The target is the Chlamydia UPF0235 protein CPn_0497/CP_0257/CPj0497/CpB0517.

Target sequence: MDDSWILEVKVTPKAKENKIVGFDGQALKVRVTEPPEKGKANDAVISLLAKALSLPKRDVTLIAGETSRKKKFLLPNRVQDIIFSLHIDV

Starting antibody Fv, numbered sequentially along each chain: VH: EVQLVQSGAEVKKPGSSVKVSCKASGGTFHLSVISWVRQAPGQGLEWMGGILVLIDRANYAQKFQGRVTITADESTSTAYMELSSLRSEDTAVYYCARRLLGPGPERVVSWGQGTLVTVSS VL: NFMLTQPHSVSESPGKTVTISCTRSSGSIRRKYLYWYQQRPGSAPTTVIYRGSERPSGVPDRFSGSIDSSSNSASLTISGLKTEDEADYYCQSGGRGGSVMVFGGGTKLTVL

In silico complex, binder last:
């Protein structure tokens, strides 16, 4: 198994656009247009992250927070530097 | 190979605005970090601002805060810099510079050819 | 909130070696975010060093970069100087994921 890491994500469903907003503390904020019901927001977040990171959807695994706005995703190590580059270094 | 092609030279009057475009070739525009840098005649390089395309977050040098707007359009792989309330001291060559997010060769900065903006009455 | 200071000019003869310094005024100089650019007259800058010491493809290995933490400075070293190396050279530092670029004042290299 490739090394993996866990990304915390805070989701805003029913937004005007699908967008990665940036970090708020340790959590990456994302917006999706889909409603929260029946896993629609979860599927939209998976698609958004997969597209942004050039990953197949099967490599973006929701591991916690199926019904919560605070979610945890398991991601391959190869994309970690892309995500951590979103922190502004001051 | 990454190429940045900027819009053509412009002559502007004081008080007007200019919008310079920077079209990036390549299939990973959403991972671009695009900066705008100008160079007045005989002067050094001056950072004006830039944008992280992935999260649509622009940052500006304090000197230009309130006069500069930087945007990106993923559908056309083009970044824009708009500078308002132009003065004669804004006469310069305006460059876009791009790197990609990532650990290795992606951090190499590529430069556009530059856009001369001349501000005269 | 920091500045990068470079000498205004340096000169050296063809075939010799020159070193251009870049000193950071506050905070530690960070190798990962340090770049050197070459700008010939009338042309856009081009990257000759990234990540403090790495060369992009196509840049000759006579260009090298280094960091000296004790003096809080970076150096660009050009060995085997050629007349075509006559240009302005800028150091630049930025942040991990930000778009911010802090430039040195530039150094005019004359090859006599």
């Amino acid at each position: 198994m490739d090394d993996s890491w866990i990304l915390e994500v805070k989701v805003t469903p029913k937004a005007k656009e699908n967008k990665i907003v940036g970090f708020d503390g340790q959590a990456l904020k994302v917006r999706v247009t889909e409603p929260p019901e029946k896993g629609k927001a979860n599927d939209a977040v998976i698609s958004l992250l997969a597209k942004a990171l050039s990953l197949p959807k099967r490599d973006v695994t929701l591991i916690a927070g199926e019904t919560s706005r605070k979610k945890k995703f398991l991601l391959p190590n190869r994309v970690q530097d892309i995500i951590f580059s979103l922190h502004i270094d001051v | 190979e990454v190429q940045l092609v900027q819009s053509g030279a412009e002559v502007k009057k004081p008080g007007s605005s200019v919008k310079v475009s920077c079209k990036a070739s390549g299939g990973t525009f959403h991972l671009s970090v695009i900066s705008w840098v100008r160079q007045a005649p005989g002067q050094g390089l001056e950072w004006m601002g830039g944008i992280l395309v992935l999260i649509d977050r622009a940052n500006y040098a304090q000197k230009f805060q309130g006069r500069v707007t930087i945007t990106a359009d993923e559908s056309t792989s083009t970044a824009y810099m708009e500078l308002s309330s132009l003065r004669s001291e804004d006469t310069a060559v305006y460059y876009c510079a791009r790197r990609l997010l990532g650990p290795g060769p992606e951090r190499v900065v590529s430069w556009g050819q530059g856009t001369l903006v001349t501000v005269s009455s | 909130n920091f500045m990068l200071t470079q000498p205004h000019s340096v000169s050296e003869s063809p075939g010799k070696t020159v070193t251009i310094s870049c000193t950071r005024s506050s905070g530690s100089i960070r190798r990962k975010y340090l770049y050197w650019y070459q700008q010939r007259p009338g042309s856009a800058p081009t990257t000759v060093i990234y990540r403090g010491s790495e060369r992009p493809s196509g840049v000759p290995d006579r260009f090298s970069g280094s960091i000296d933490s004790s003096s809080n400075s970076a150096s660009l070293t050009i060995s085997g100087l050629k007349t075509e190396d006559e240009a302005d050279y800028y150091c630049q530092s930025g942040g991990r994921g930000g778009s911010v670029m802090v430039f040195g004042g530039g150094t005019k290299l004359t090859v006599l």

All structures and binding effects here are computed estimates that still need testing by experiment.

In simulations of the complex, the VH L101Y/VL R96G variant is predicted to bind less favorably than the starting design, our first template. In the template, VH Leu101 packs against target Ile82 and Ser85, and VL Arg96 against target Phe84. The variant cannot be placed reliably, so either the bulkier tyrosine or the missing arginine side chain could be responsible.

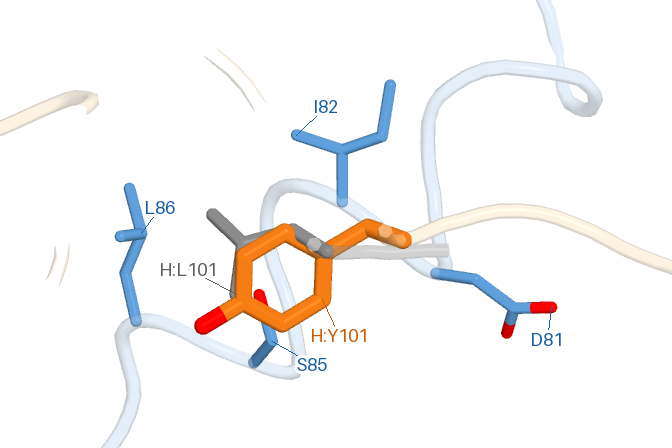
VH L101Y near target Asp81, Ile82, Ser85 and Leu86, with the old side chain gray, the new one orange and target residues blue. In every panel, a dashed line is a polar contact in that particular model; the discussion ignores those that don't recur across predictions.

The VH L54I/VL Y33L variant, built from the same template, is predicted to be the weaker binder. VH Leu54 originally rests on target Leu86, while VL Tyr33 has no lasting contact. Isoleucine branches closer to the backbone and may fit less well, but there is no dependable pose to confirm this.

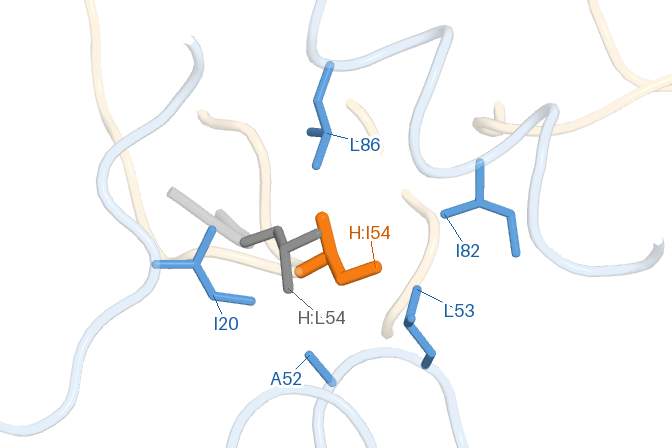
VH L54I among target Ile20, Ala52, Leu53, Ile82 and Leu86.

Taken together, VH I55P/N59D appear to disfavor binding in the model. VH Ile55 covers a nonpolar target patch of Ile20, Val21, Gly22 and Leu86, and VH Asn59 grazes target Ile88. The new contacts are uncertain; proline may distort the loop, or aspartate may bring charge too near a hydrophobic surface.

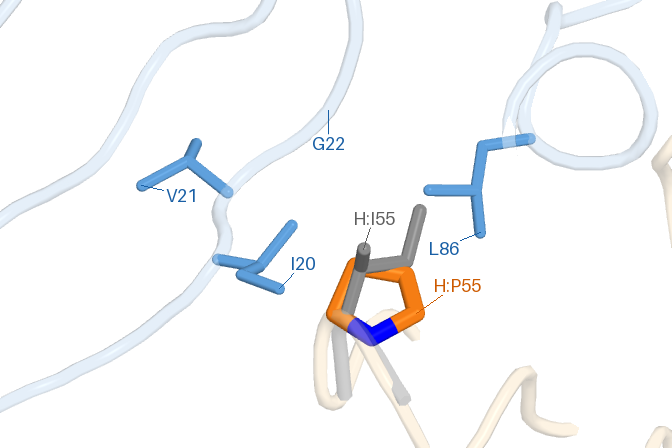
VH I55P beside target Ile20, Val21, Gly22 and Leu86.

The VL R30N/V100L variant is expected to associate more readily and becomes the template. VL Arg30's salt bridge to target Asp89 disappears, and neither new side chain touches the target steadily. Elsewhere, VH Leu31 gains packing against target Ile82, which suggests an indirect benefit from how the antibody sits.

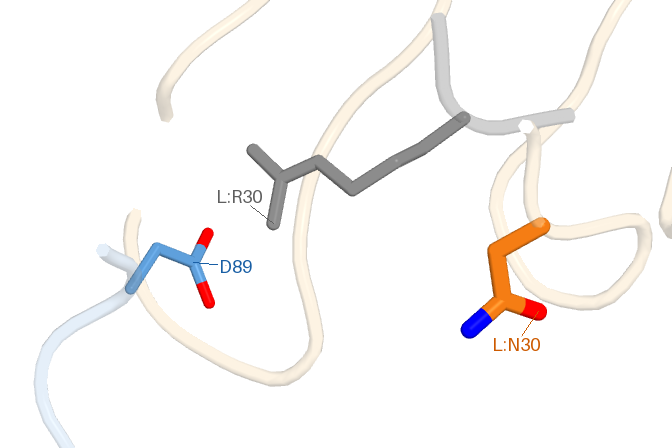
VL R30N and target Asp89.

VH T28I/VL S99V makes the modelled binder stickier, and both mutations are carried forward. VH position 28 only brushes target Ser54 before and after, and VL position 99 makes no steady contact either way. The gain again seems indirect. Although VH Leu101 leaves target Ser85, VH Leu52 now meets target Ile88, and VL Arg96 packs against target His87 and hydrogen-bonds to its backbone.

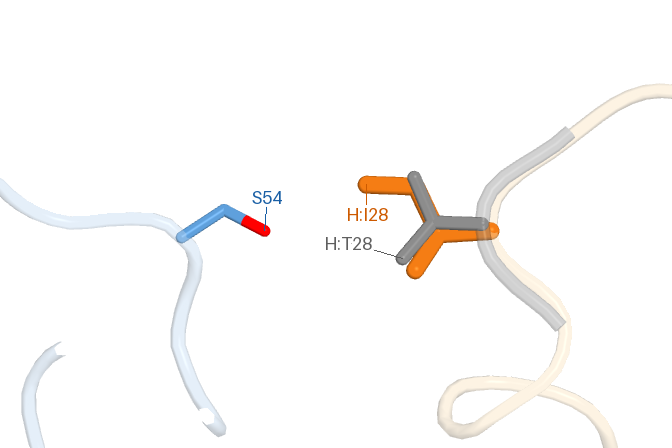
VH T28I and target Ser54.

Next is VH L52M/VL R96N, predicted to be far looser than the template. VL Arg96 lies along target Phe84, His87 and Asp89, with hydrogen bonds to the latter two and a salt bridge to Asp89. The shorter, neutral asparagine hardly reaches Asp89. VH Met52 keeps target Leu86 but trades Ile88 for Ser85. VL Val99 gains a hydrogen bond to target Asp89, while VL Gly97 loses its backbone bond to target Ser85. Losing the arginine is a plausible cause, though it is not tested alone.

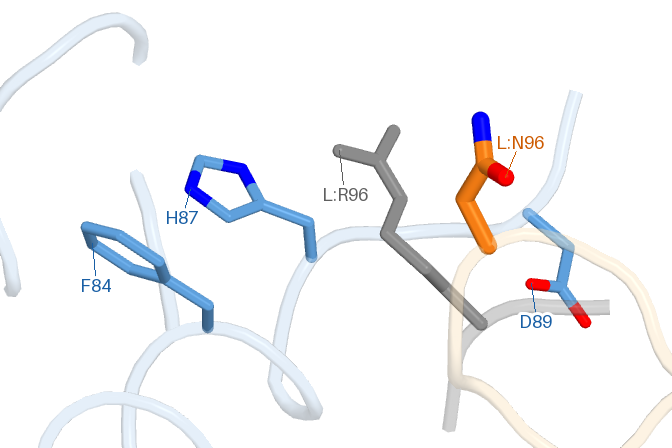
VL R96N beside target Phe84, His87 and Asp89.

The VH L52I/I55L variant is predicted to bind less favorably than the template. VH position 52 keeps target Ile88 but loses Leu86, and VH position 55 keeps target Ile20 and Leu86 but loses Val21. VH Leu54 and Leu101 gain some packing, yet VL Arg96 gives up its packing on target Phe84, its hydrogen bond to His87 and its salt bridge to Asp89. Leucine and isoleucine are isomers, so shape appears to matter here beyond hydrophobicity.

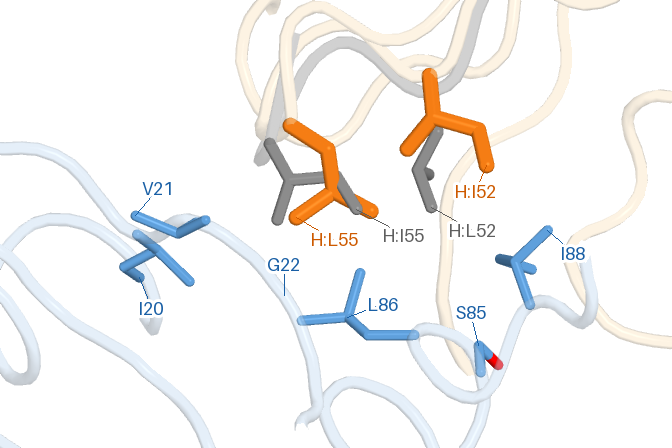
VH L52I/I55L with target Ile20, Val21, Gly22, Ser85, Leu86 and Ile88.

Built from the same template, the VH L31K/I55V variant is computed to be much the weaker binder. No trustworthy pose emerges. Lysine would put a charge where VH Leu31 meets target Ile82, and valine would offer less surface to target Ile20, Val21 and Leu86 than VH Ile55 does. Either could undermine the hydrophobic packing.

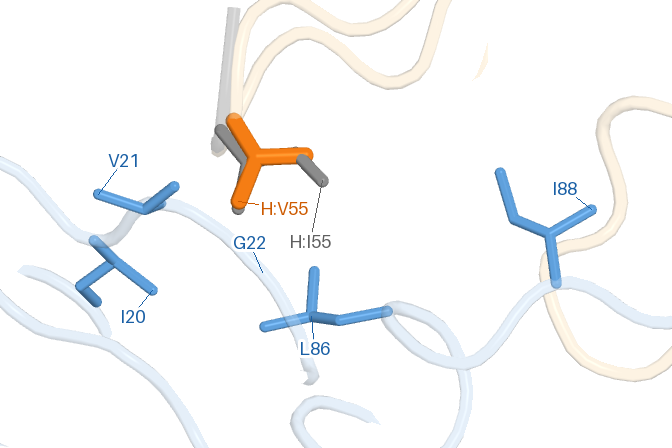
VH I55V near target Ile20, Val21, Gly22, Leu86 and Ile88.

As a pair, VH R107S/VL L100F appear to favor binding in the model, and this variant becomes the template. VH Ser107 abandons the arginine's salt bridge to target Asp81, whereas VL Phe100 packs against target Asp89, which leucine only skimmed. The broader ring may supply the gain. Exposed salt bridges often contribute little because water competes for both charges, which could make this one affordable to lose.

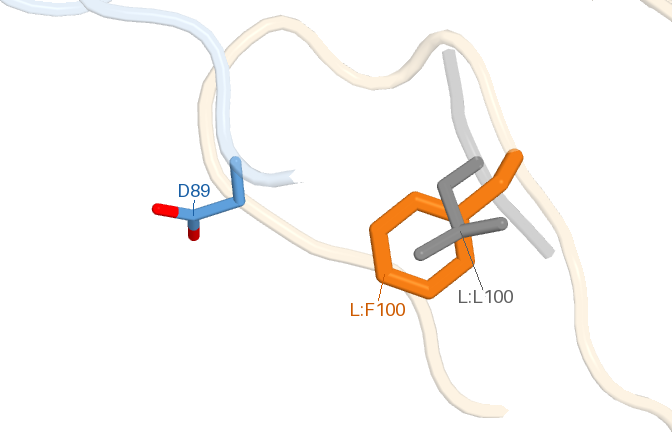
VL L100F and target Asp89.

The VH L52I/S107D variant is expected to associate less readily than this new template. VH Ile52 again holds target Ile88 without Leu86, and VH Asp107, like serine, has no steady partner. Despite added packing by VH Leu54 and Leu101, VH Ile55 loses target Gly22, and VL Lys32 loses a salt bridge to target Asp81. The altered branching may be to blame, as may repulsion between the new aspartate and target Asp81.

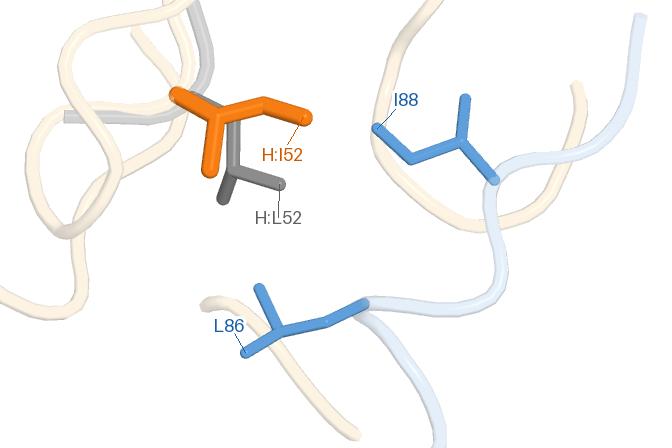
VH L52I beside target Leu86 and Ile88.

VH I55F/VL G97Q renders the modelled binder far less sticky, with no convincing placement on the target. Phenylalanine may be too large for the patch around target Val21 and Leu86 that VH Ile55 covers. VL Gly97 bonds backbone to backbone with target Ser85, and glutamine could restrict the loop shapes that glycine allows.

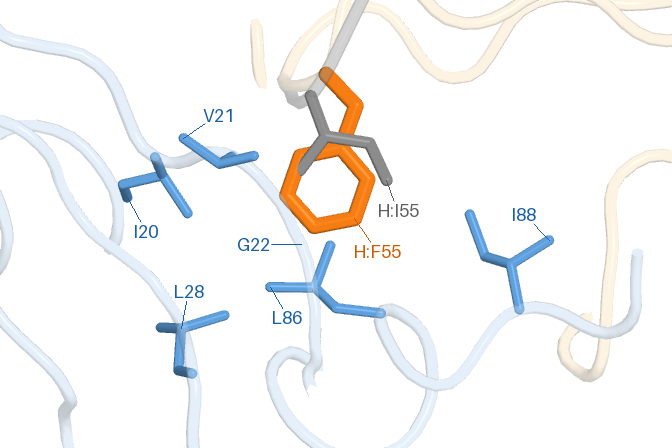
VH I55F among target Ile20, Val21, Gly22, Leu28, Leu86 and Ile88.

At the same positions, VH I55Q/VL G97N is predicted to be much looser than the template. VH Gln55 hydrogen-bonds to the backbone of target Val21 and Leu86 but retains packing only with Leu86. VL Asn97 touches target Ser85 without glycine's backbone bond. VH Leu52, VL Lys32 and VL Arg96 also lose interactions. New hydrogen bonds must repay the cost of shedding water, and these apparently cannot offset the losses.

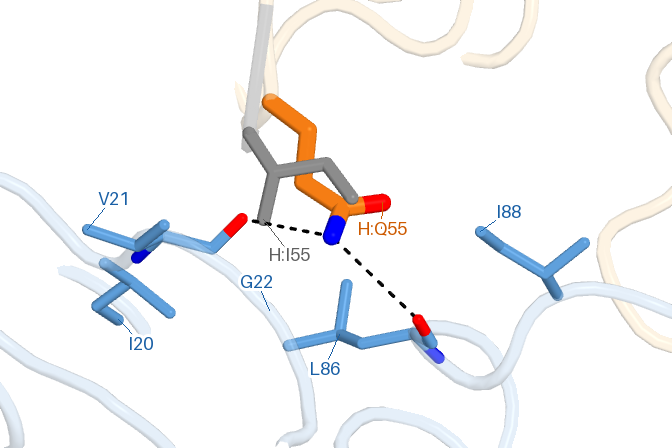
VH I55Q near target Ile20, Val21, Gly22, Leu86 and Ile88.

In complex with the target, the VH H30R/VL F100Y variant is computed to bind less favorably than the template. VH His30 packs against target Ala52 and bonds to its backbone; arginine does both and also engages target Lys51 and Ser54. VH Leu54 gains target Ala52 as well. However, VL Tyr100 scarcely touches target Asp89, and VH Ile55 loses target Gly22. That lost packing, or the cost of ordering a flexible arginine, may outweigh the additions.

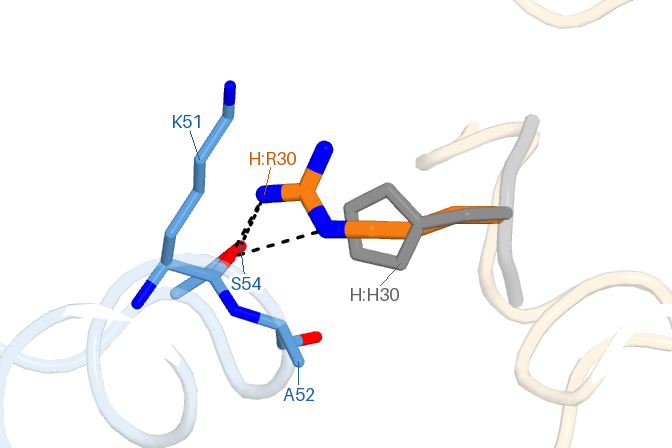
VH H30R beside target Lys51, Ala52 and Ser54.

The VH L31M/VL V99W variant, made from the unchanged template, is computed to be a far weaker binder. VH Met31 preserves leucine's contact with target Ile82. Where valine just brushed target Ile88, VL Trp99 packs against it and bonds to the backbone of target Ser85 and His87. Meanwhile, VL Arg96 loses hydrogen bonds to the backbone of target His87 and Asp89, and VH Pro103 leaves target Asp81. The large ring may be displacing a more valuable neighbor.

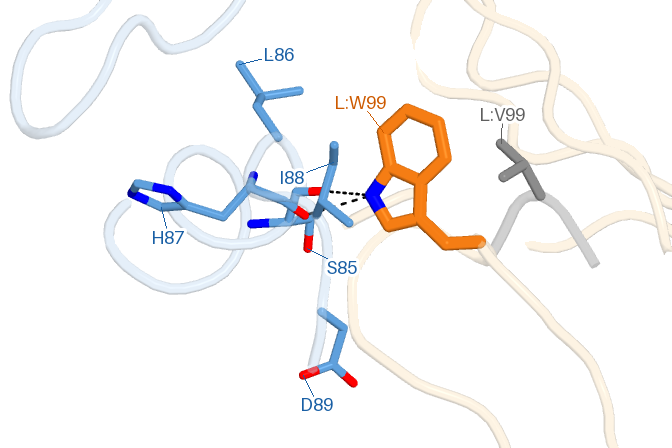
VL V99W along target Ser85, Leu86, His87, Ile88 and Asp89.

Together, VH H30M/VL K32H appear to disfavor binding strongly in the model. The variant's pose is unresolved, so only the old contacts offer clues. Methionine lacks the side-chain donor that VH His30 can offer the backbone of target Ala52. Histidine, shorter and mostly neutral, is unlikely to sustain VL Lys32's salt bridge to target Asp81.

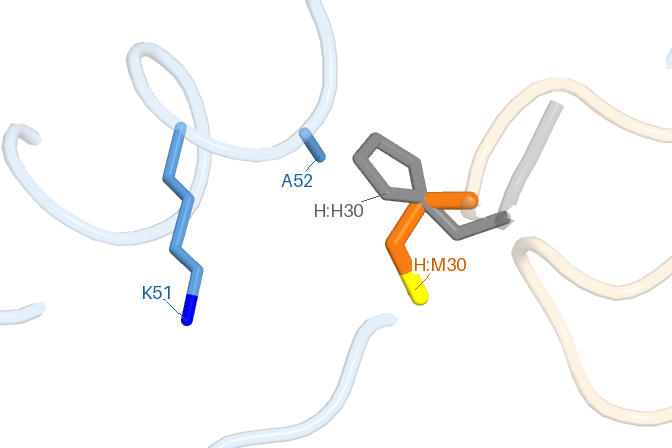
VH H30M beside target Lys51 and Ala52.

The best design overall carries VH T28I/R107S and VL R30N/S99V/V100F, the last reached by way of leucine. It is predicted to bind far better than the starting design, with moderate confidence in its modelled interface.

Final sequence: VH: EVQLVQSGAEVKKPGSSVKVSCKASGGIFHLSVISWVRQAPGQGLEWMGGILVLIDRANYAQKFQGRVTITADESTSTAYMELSSLRSEDTAVYYCARRLLGPGPESVVSWGQGTLVTVSS VL: NFMLTQPHSVSESPGKTVTISCTRSSGSINRKYLYWYQQRPGSAPTTVIYRGSERPSGVPDRFSGSIDSSSNSASLTISGLKTEDEADYYCQSGGRGGVFMVFGGGTKLTVL

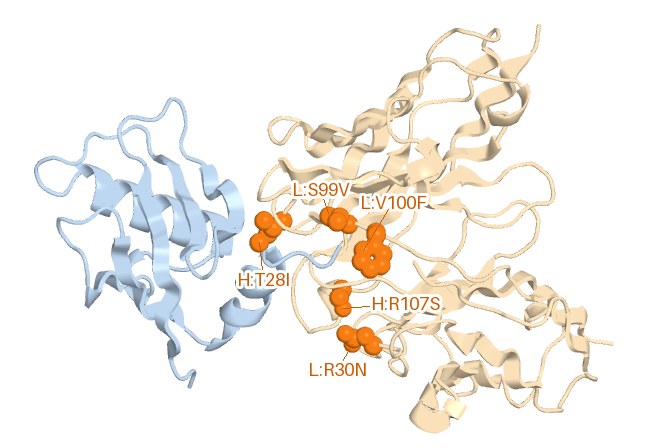
The final complex, with the target pale blue, the binder pale orange and side chains that differ from the start as orange spheres.

For this target, the predictions favor closely fitted aliphatic side chains over its nonpolar surface. VH Ile55 covers target Ile20, Val21, Gly22 and Leu86, VH Leu52 spans target Leu86 and Ile88, VH Leu54 adds to target Leu86, and VH Leu31 and Leu101 meet target Ile82. Along the target's C-terminal stretch, they favor long, positive VL Arg96 reaching from Phe84 to Asp89, small VL Gly97 at Ser85 and aromatic VL Phe100 at Asp89. At the edges, VH His30 supplies a hydrogen bond to target Ala52, and VL Lys32 a positive charge for target Asp81.

Because the mutations all come in pairs, these individual preferences remain inferences. The predictions argue against changing the size, branching or polarity of VH Ile55, reshaping VH Leu52, shortening VL Arg96, or crowding its loop at VL positions 97 and 99. They tolerate losing the salt bridges of VL Arg30 and VH Arg107, but disfavor new hydrogen bonds that come at the expense of the central packing or VL Arg96's hold on the target backbone.